A tryptophan sits on a helix beside a strand rich in hydrophobic side chains, marking a site on an IS630 family transposase from the Terrabacteria group. That protein is the target for an 89-residue minibinder. All structures and binding outcomes here are computed predictions, not measurements.

The target sequence is: MAGHGAWARRRSWHGHSGRGATGSSPKKKSLIATERDPEQRAAWHQDQARLVADDLVFLDETSTQITLTRRHGRAPRGHRLVAAVPRNHGRNVTCLAALRTTGVGPSLVFEGALNGPVFAQWVRTQLVPTLRPGQIVILDNLNVHKAPEARRAIEAAGCQLRFLPAYSPDFNPIELVFSRLKTHLRTIAARTVDALMTAIGDGLNAVTATDARNCVRHAGYS

The starting binder is: QRRFRLKFRNIFIVRLDDDDDDDNDDLLSLLLDLALLYRRFQRSNDKEADRDEYRRFIKRNDSKLERFFRKGPKARVLVKLFRRLFEEV

The predicted pose of the binder on its target:
Amino acid sequence: MAGHGAWARRRSWHGHSGRGATGSSPKKKSLIATERDPEQRAAWHQDQARLVADDLVFLDETSTQITLTRRHGRAPRGHRLVAAVPRNHGRNVTCLAALRTTGVGPSLVFEGALNGPVFAQWVRTQLVPTLRPGQIVILDNLNVHKAPEARRAIEAAGCQLRFLPAYSPDFNPIELVFSRLKTHLRTIAARTVDALMTAIGDGLNAVTATDARNCVRHAGYS
Amino acid sequence: QRRFRLKFRNIFIVRLDDDDDDDNDDLLSLLLDLALLYRRFQRSNDKEADRDEYRRFIKRNDSKLERFFRKGPKARVLVKLFRRLFEEV
């Protein structure tokens, strides 16, 4: 089994790092209970058996950053490490990508945050031309992804748009691709935006069709 | 350097300056439109009609393109690349 199993085998246990012990506020417990809907998750799990993996297109985005110091405390002599760390927040690079059983599809890599208009434009100009009628585009349930223009473009291509249940990254296989990508980026430790963007492109291009199909299978689609 | 930036297969990489205002969103949107026009041109059986659409696109966006030339050299490189490929700008 290629390295994808390491992430899925963890079984999504919660609370280890975020475990507030019994001291978790009632608001935190109430929020988890109200935002995670067992009926929606069960319905999606049932739908997975009916979905044909080769017809699915999974979308998601992830944020990455340049490395301002060699390893967050290994600044060369003569540099003030503390000053570098607090000022790195302006260098976020977003990667928006599509995953199919054949590999990574259309992607967008840019500096900045994703918003509804940019998402809709990428869908219209880059994603939709690669779609064929009958495909199902699957996204997490975020407001950025609910731009009406994106839905209209997907539906005009003869495709469906479906949103995952809230808090259900285990149903989106692209999360496994992003996990591998982030491991690759930590090894590269790019110090400039140009180098970071190149490393992202190289990491996405390295995803084989076998890798992509394994990710999709692991997330429960066949 | 210009061919390196575009990697047209499945990945579209856009490097903008770190200015986060609405102009960056407009520039990104414009570059995505240009990428679509370029891909249509590469696949087209009617190059003349596609060149006419590109000329109209450039004309419609002339003031935006001029504004965005000030944003940084990478935006200029991308715009110049698309203009060169159509040769009618």

Each design is compared with the baseline, the best binder so far. At first this is the starting binder, which cannot be placed reliably on the target.

What verdict would you give R5L, R15H and L32Y for binding the target? Unfavourable; predicted binding goes down. The binder gives up two loop arginines and gains an aromatic ring in its first helix. Its position remains uncertain, so contacts cannot explain the decline.

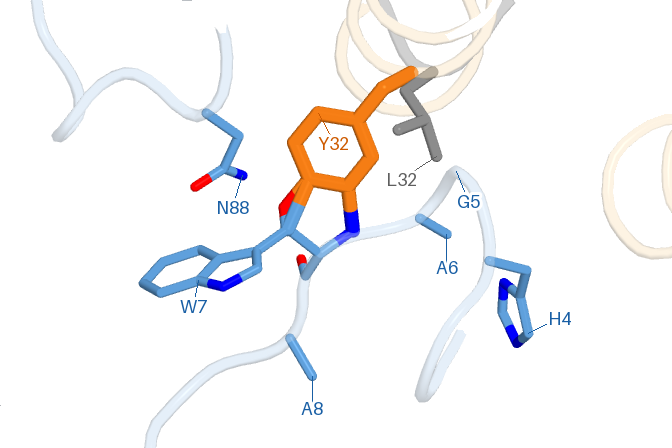
L32Y near target Trp7 and Asn88, with the old binder laid onto the new pose, the old side chain gray, the new one orange and target residues blue. In every panel, a dashed line is a polar contact in that particular model; the discussion ignores those that don't recur across predictions.

Is the variant with V14A, L32F and D33W predicted to be the better binder? No, predicted worse. It trims a strand side chain and adds bulky rings to the first helix, but still finds no dependable way to dock.

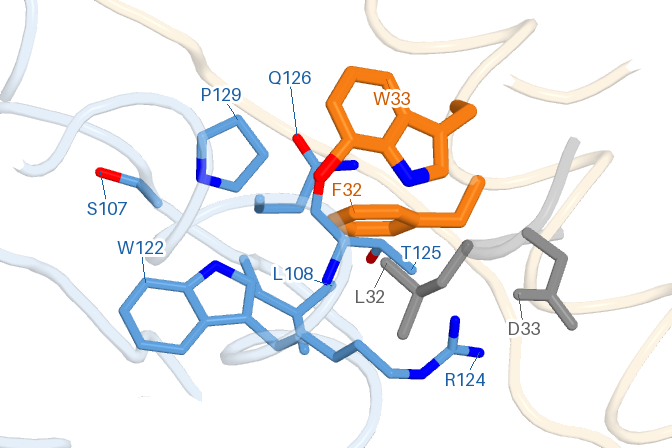
L32F and D33W beside target Leu108, Trp122 and Arg124.

Is the design with I11T, S29I and L36R an upgrade or a downgrade? A large predicted upgrade, and the new baseline. A defined interface appears: binder Thr11 rests against target Ser107, while binder Ile29 covers target Pro117, Val118 and Gln121, with a backbone hydrogen bond to the last. Binder Arg36 leans on target Thr125, despite the like charge of target Arg124 nearby. Isoleucine plausibly suits its largely nonpolar patch better than serine, though no replacement can be credited alone.

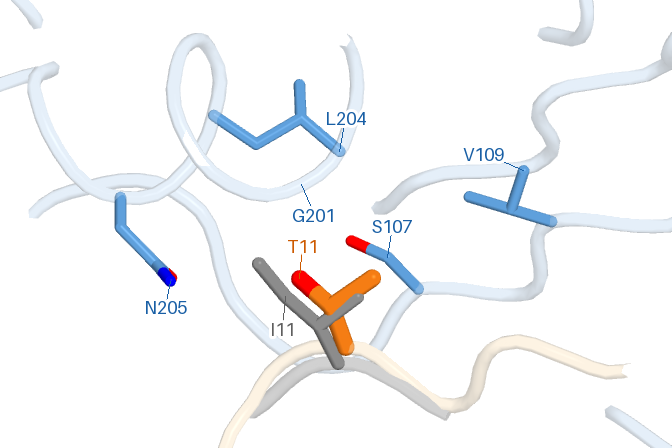
I11T with target Ser107, Val109 and Leu204.

Do you think D25E and A35L push affinity up or down? Up, by prediction, and both are kept. Binder Glu25, a carbon longer than aspartate, retains the hydrogen bond to target Asn115. Binder Leu35 lies against target Gln126, which alanine only grazed. Extra reach may outweigh the contact that binder positions 25 and 29 lose with target Val118.

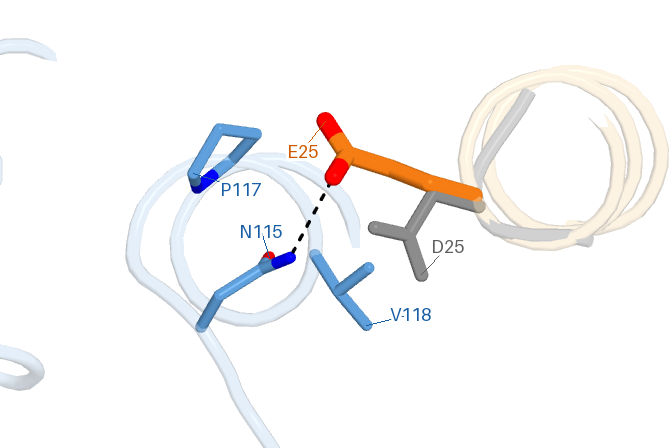
D25E with target Asn115, Pro117 and Val118.

How would you judge D18G, I29L and R43K? Neutral; predicted binding is about flat, and the baseline stays. Binder Leu29 trades target Pro117 for Val118 while still holding target Gln121, apparently an even exchange. Binder Gly18 loses only a glancing touch on target Arg91, and position 43 has no lasting contact either way.

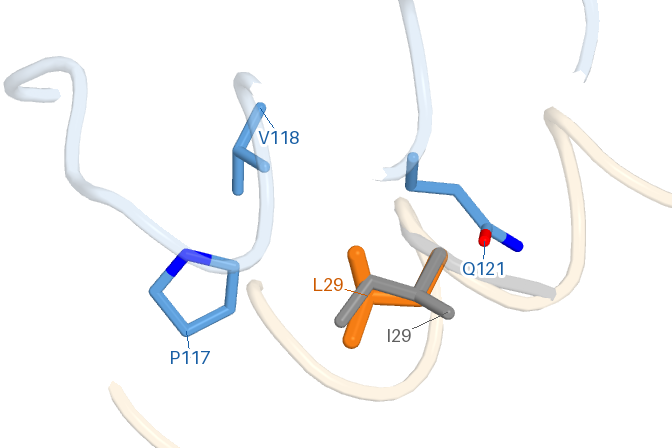
I29L with target Pro117, Val118 and Gln121.

Are R15K, E25M and I29L predicted to make a better binder? No, predicted far worse. Binder Lys15 stays against the same surface but loses arginine's salt bridge to target Asp194. Binder Met25 gives up the hydrogen bond to target Asn115 for contact with target Phe110 and Val118, and binder Leu29 behaves as before. The added hydrophobic contact seems not to repay the lost polar links.

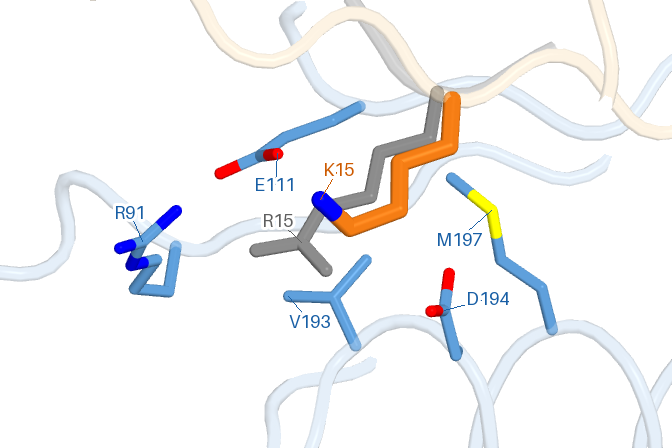
R15K with target Val193, Asp194 and Met197.

Would you call R2Y, N10L and E25R an upgrade or a downgrade? A steep predicted downgrade. Binder Leu10 keeps its backbone pairing with target Ser107 but lets go of target Val104 and Gly105. Binder Arg25 reverses the charge and touches target Asn115 without hydrogen bonding to it. Either loss could matter, whereas binder position 2 stays off the interface.

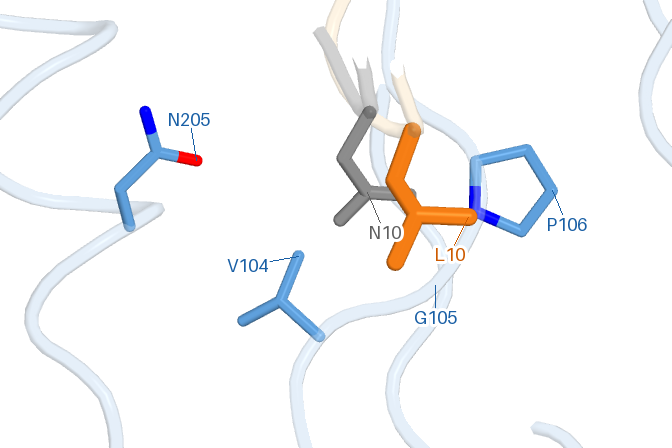
N10L with target Val104, Gly105 and Pro106.

Which way do F12M, I29D and L35K move affinity? Sharply down in the prediction, with no reliable placement left. In the baseline, binder Phe12, Ile29 and Leu35 lie against target Leu108, Pro117 and Gln126 respectively. Charges are costly to bury, so aspartate and lysine may spoil the helix face, though losing the ring could also contribute.

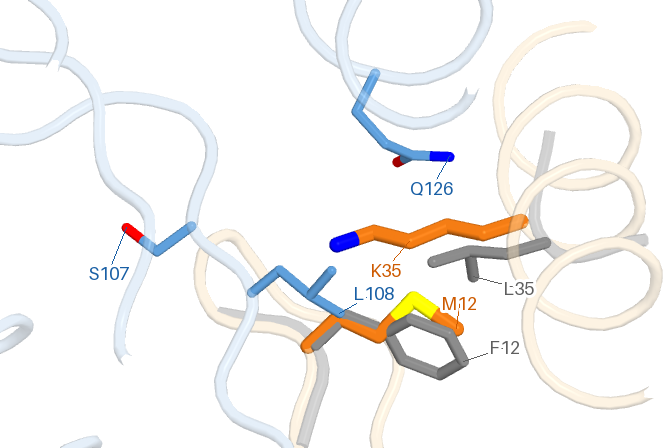
F12M and L35K with target Ser107, Leu108 and Gln126.

What is your verdict on F8N, N10P and R15F? Favourable; predicted binding goes up, and this becomes the baseline. Binder Pro10 loses the hydrogen bond to target Val104 but, unlike leucine, stays against target Gly105. Binder Phe15 lays its ring on target Asp194 and Met197. Arginine's salt bridge is gone, yet the binder shifts and its Lys74 now pairs with that aspartate, perhaps compensating. Binder position 8 makes no regular contact before or after.

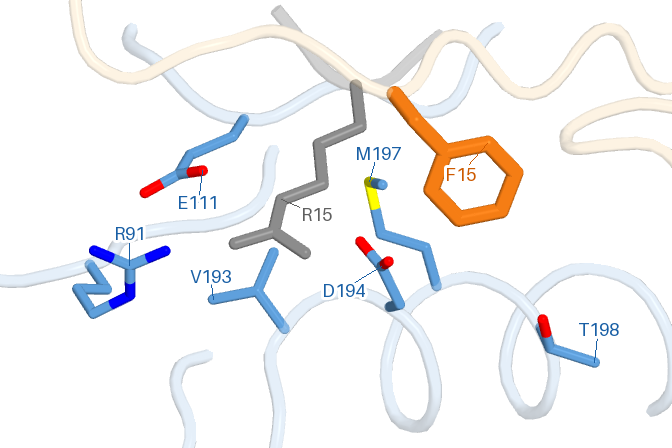
R15F with target Val193, Asp194 and Met197.

Should F12L, E25D and K74P give a better binder? No, predicted much worse. Binder Leu12 preserves the strand contacts and Asp25 still bonds to target Asn115, but binder Pro74 drops the salt bridge and may disturb its own helix. As the pose moves, binder Leu32 loses contact with target Leu108, and the first helix loosens its hold on target Gln126. The damage appears to spread beyond the replaced positions.

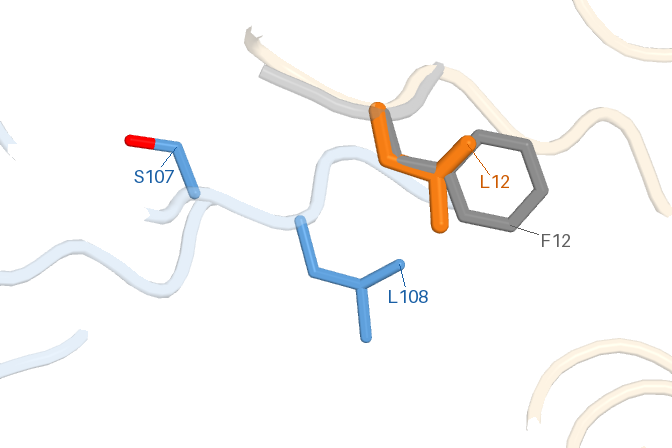
F12L with target Ser107 and Leu108.

Do I13P, L16A and K74H amount to an upgrade or a downgrade? A large downgrade in predicted binding. Binder Pro13 only brushes target Met197, where isoleucine nestled against both it and target Val109. Binder Ala16 no longer reaches target Phe110, and binder His74 forms no salt bridge. The binder shifts, engaging target Val104 and Gly105 through its Arg9 but unpairing from target Ser107. Proline fits poorly within strands, which may explain that unpairing.

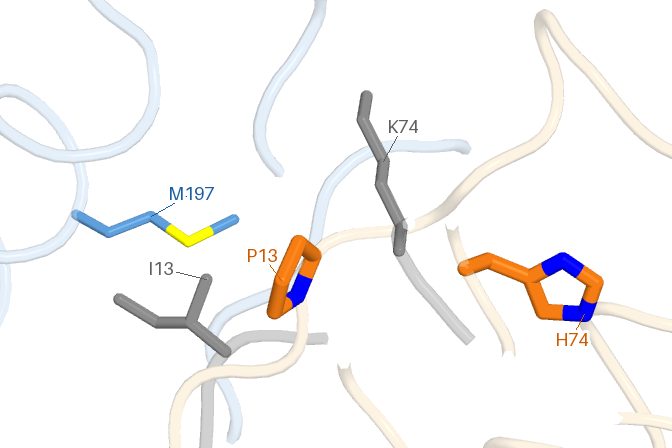
I13P and K74H with target Met197, the old binder laid onto the new pose.

In your opinion, do L16I, I29M and R39Y raise or lower affinity? They lower predicted affinity greatly. Binder Ile16 leaves target Phe110, and binder Tyr39 loses arginine's hydrogen bond to target Gln126. Binder Met29 touches more of the target helix, but in the altered pose binder Phe12 comes off target Leu108. Poorer packing along the target strand is a plausible cause.

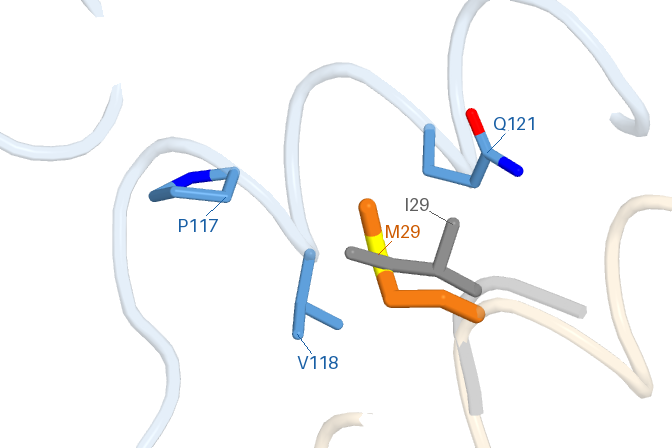
I29M with target Pro117, Val118 and Gln121.

What verdict do L16F, D50V and L85G deserve? Favourable; modelled binding rises, and all three enter the baseline. Binder Phe16 spans target Phe110 and Glu111, where leucine met only the former. The pose adjusts, parting binder Glu25 from target Pro117 and breaking binder Arg39's hydrogen bond. The broader ring is a tempting explanation, but binder Val50 and Gly85, though off the interface, may act through the fold.

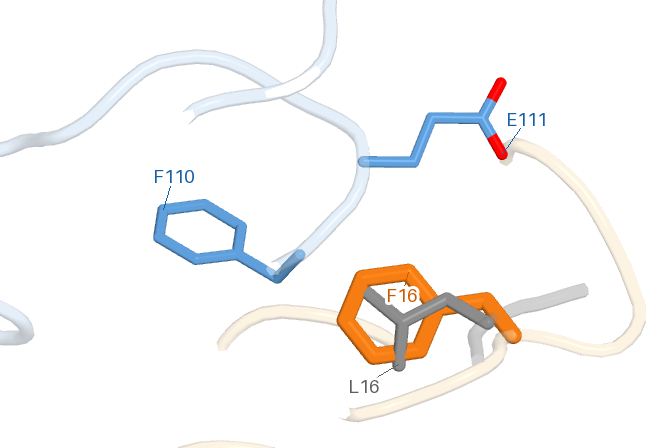
L16F with target Phe110 and Glu111.

Is the design with I29L, D33N and R36K expected to bind better? No, predicted far worse. Binder Asn33 keeps the hydrogen bond to target Gln121 but, being neutral, loses the salt bridge to target Arg124. Binder Lys36 still rests on target Thr125, and I29L appeared earlier in a neutral design, so suspicion falls mostly on the missing negative charge.

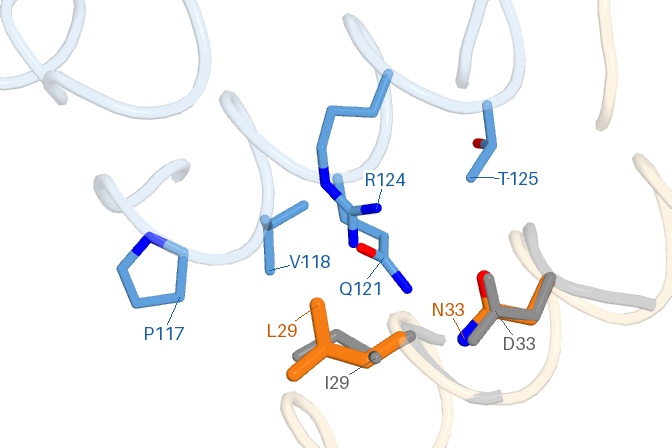
I29L and D33N with target Val118, Gln121 and Arg124.

Are D18G, D26A and K59R an upgrade or a downgrade? A severe predicted downgrade. None of these positions holds the target before or after, so their own contacts offer no explanation. Binder Phe16 does lose target Phe110 and Glu111, possibly because a nearby glycine loosens its loop, although an earlier baseline tolerated D18G in other company.

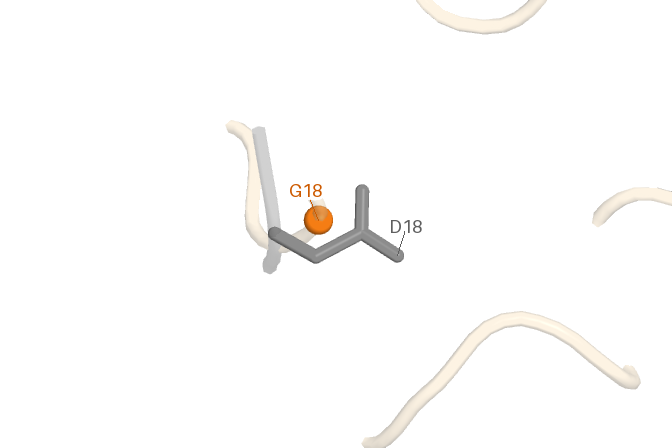
D18G, with no target residue close enough to be drawn.

Would you expect E25D and R36E to push affinity up or down? Far down, as computed. Binder Glu36 turns a like-charge encounter with target Arg124 into a salt bridge, and binder Asp25 keeps its bond to target Asn115. Yet binder Phe16 again comes away from target Phe110 and Glu111, suggesting that an attractive local pairing can cost packing elsewhere.

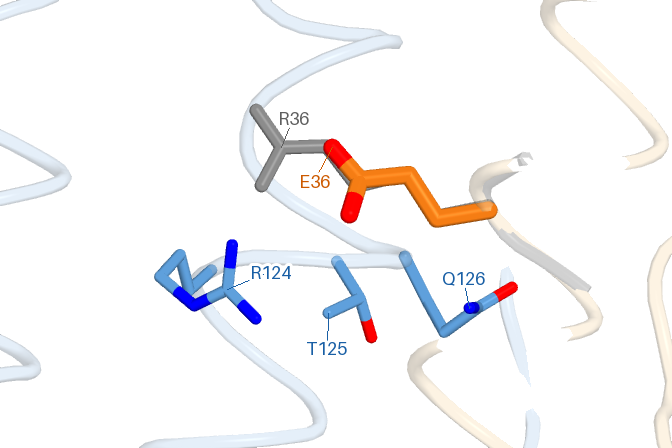
R36E with target Arg124, Thr125 and Gln126.

The best design overall carries F8N, N10P, I11T, R15F, L16F, D25E, S29I, A35L, L36R, D50V and L85G. Its interface is confidently modelled, and it is predicted to bind far better than the start.

Its sequence is: QRRFRLKNRPTFIVFFDDDDDDDNEDLLILLLDLLRLYRRFQRSNDKEAVRDEYRRFIKRNDSKLERFFRKGPKARVLVKLFRRGFEEV

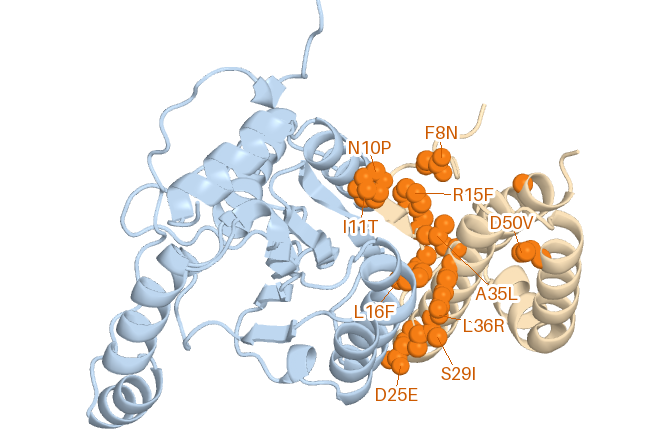
The final complex, with the target pale blue, the binder pale orange and side chains that differ from the start as orange spheres.

The predictions favour a binder whose backbone at positions 10, 12 and 14 pairs with target Ser107 and Val109. They favour hydrophobic Ile13 and aromatic Phe15 on the binder against target Met197, and rings at binder positions 12 and 16 against target Leu108 and Phe110. Along the binder helix, nonpolar Leu28, Ile29, Leu32 and Leu35 supply the packing, with Leu32 reaching target Trp122. Around them, binder Glu25 hydrogen bonds to target Asn115, binder Arg36 rests on target Thr125, and binder Asp33 and Lys74 complement the charges of target Arg124 and Asp194.

Because replacements come in groups, the warnings are inferences. The predictions disfavour proline at binder positions 13 and 74, charges at 29 and 35, giving up Glu25 or Asp33, and changes that pull binder Phe16 off the target.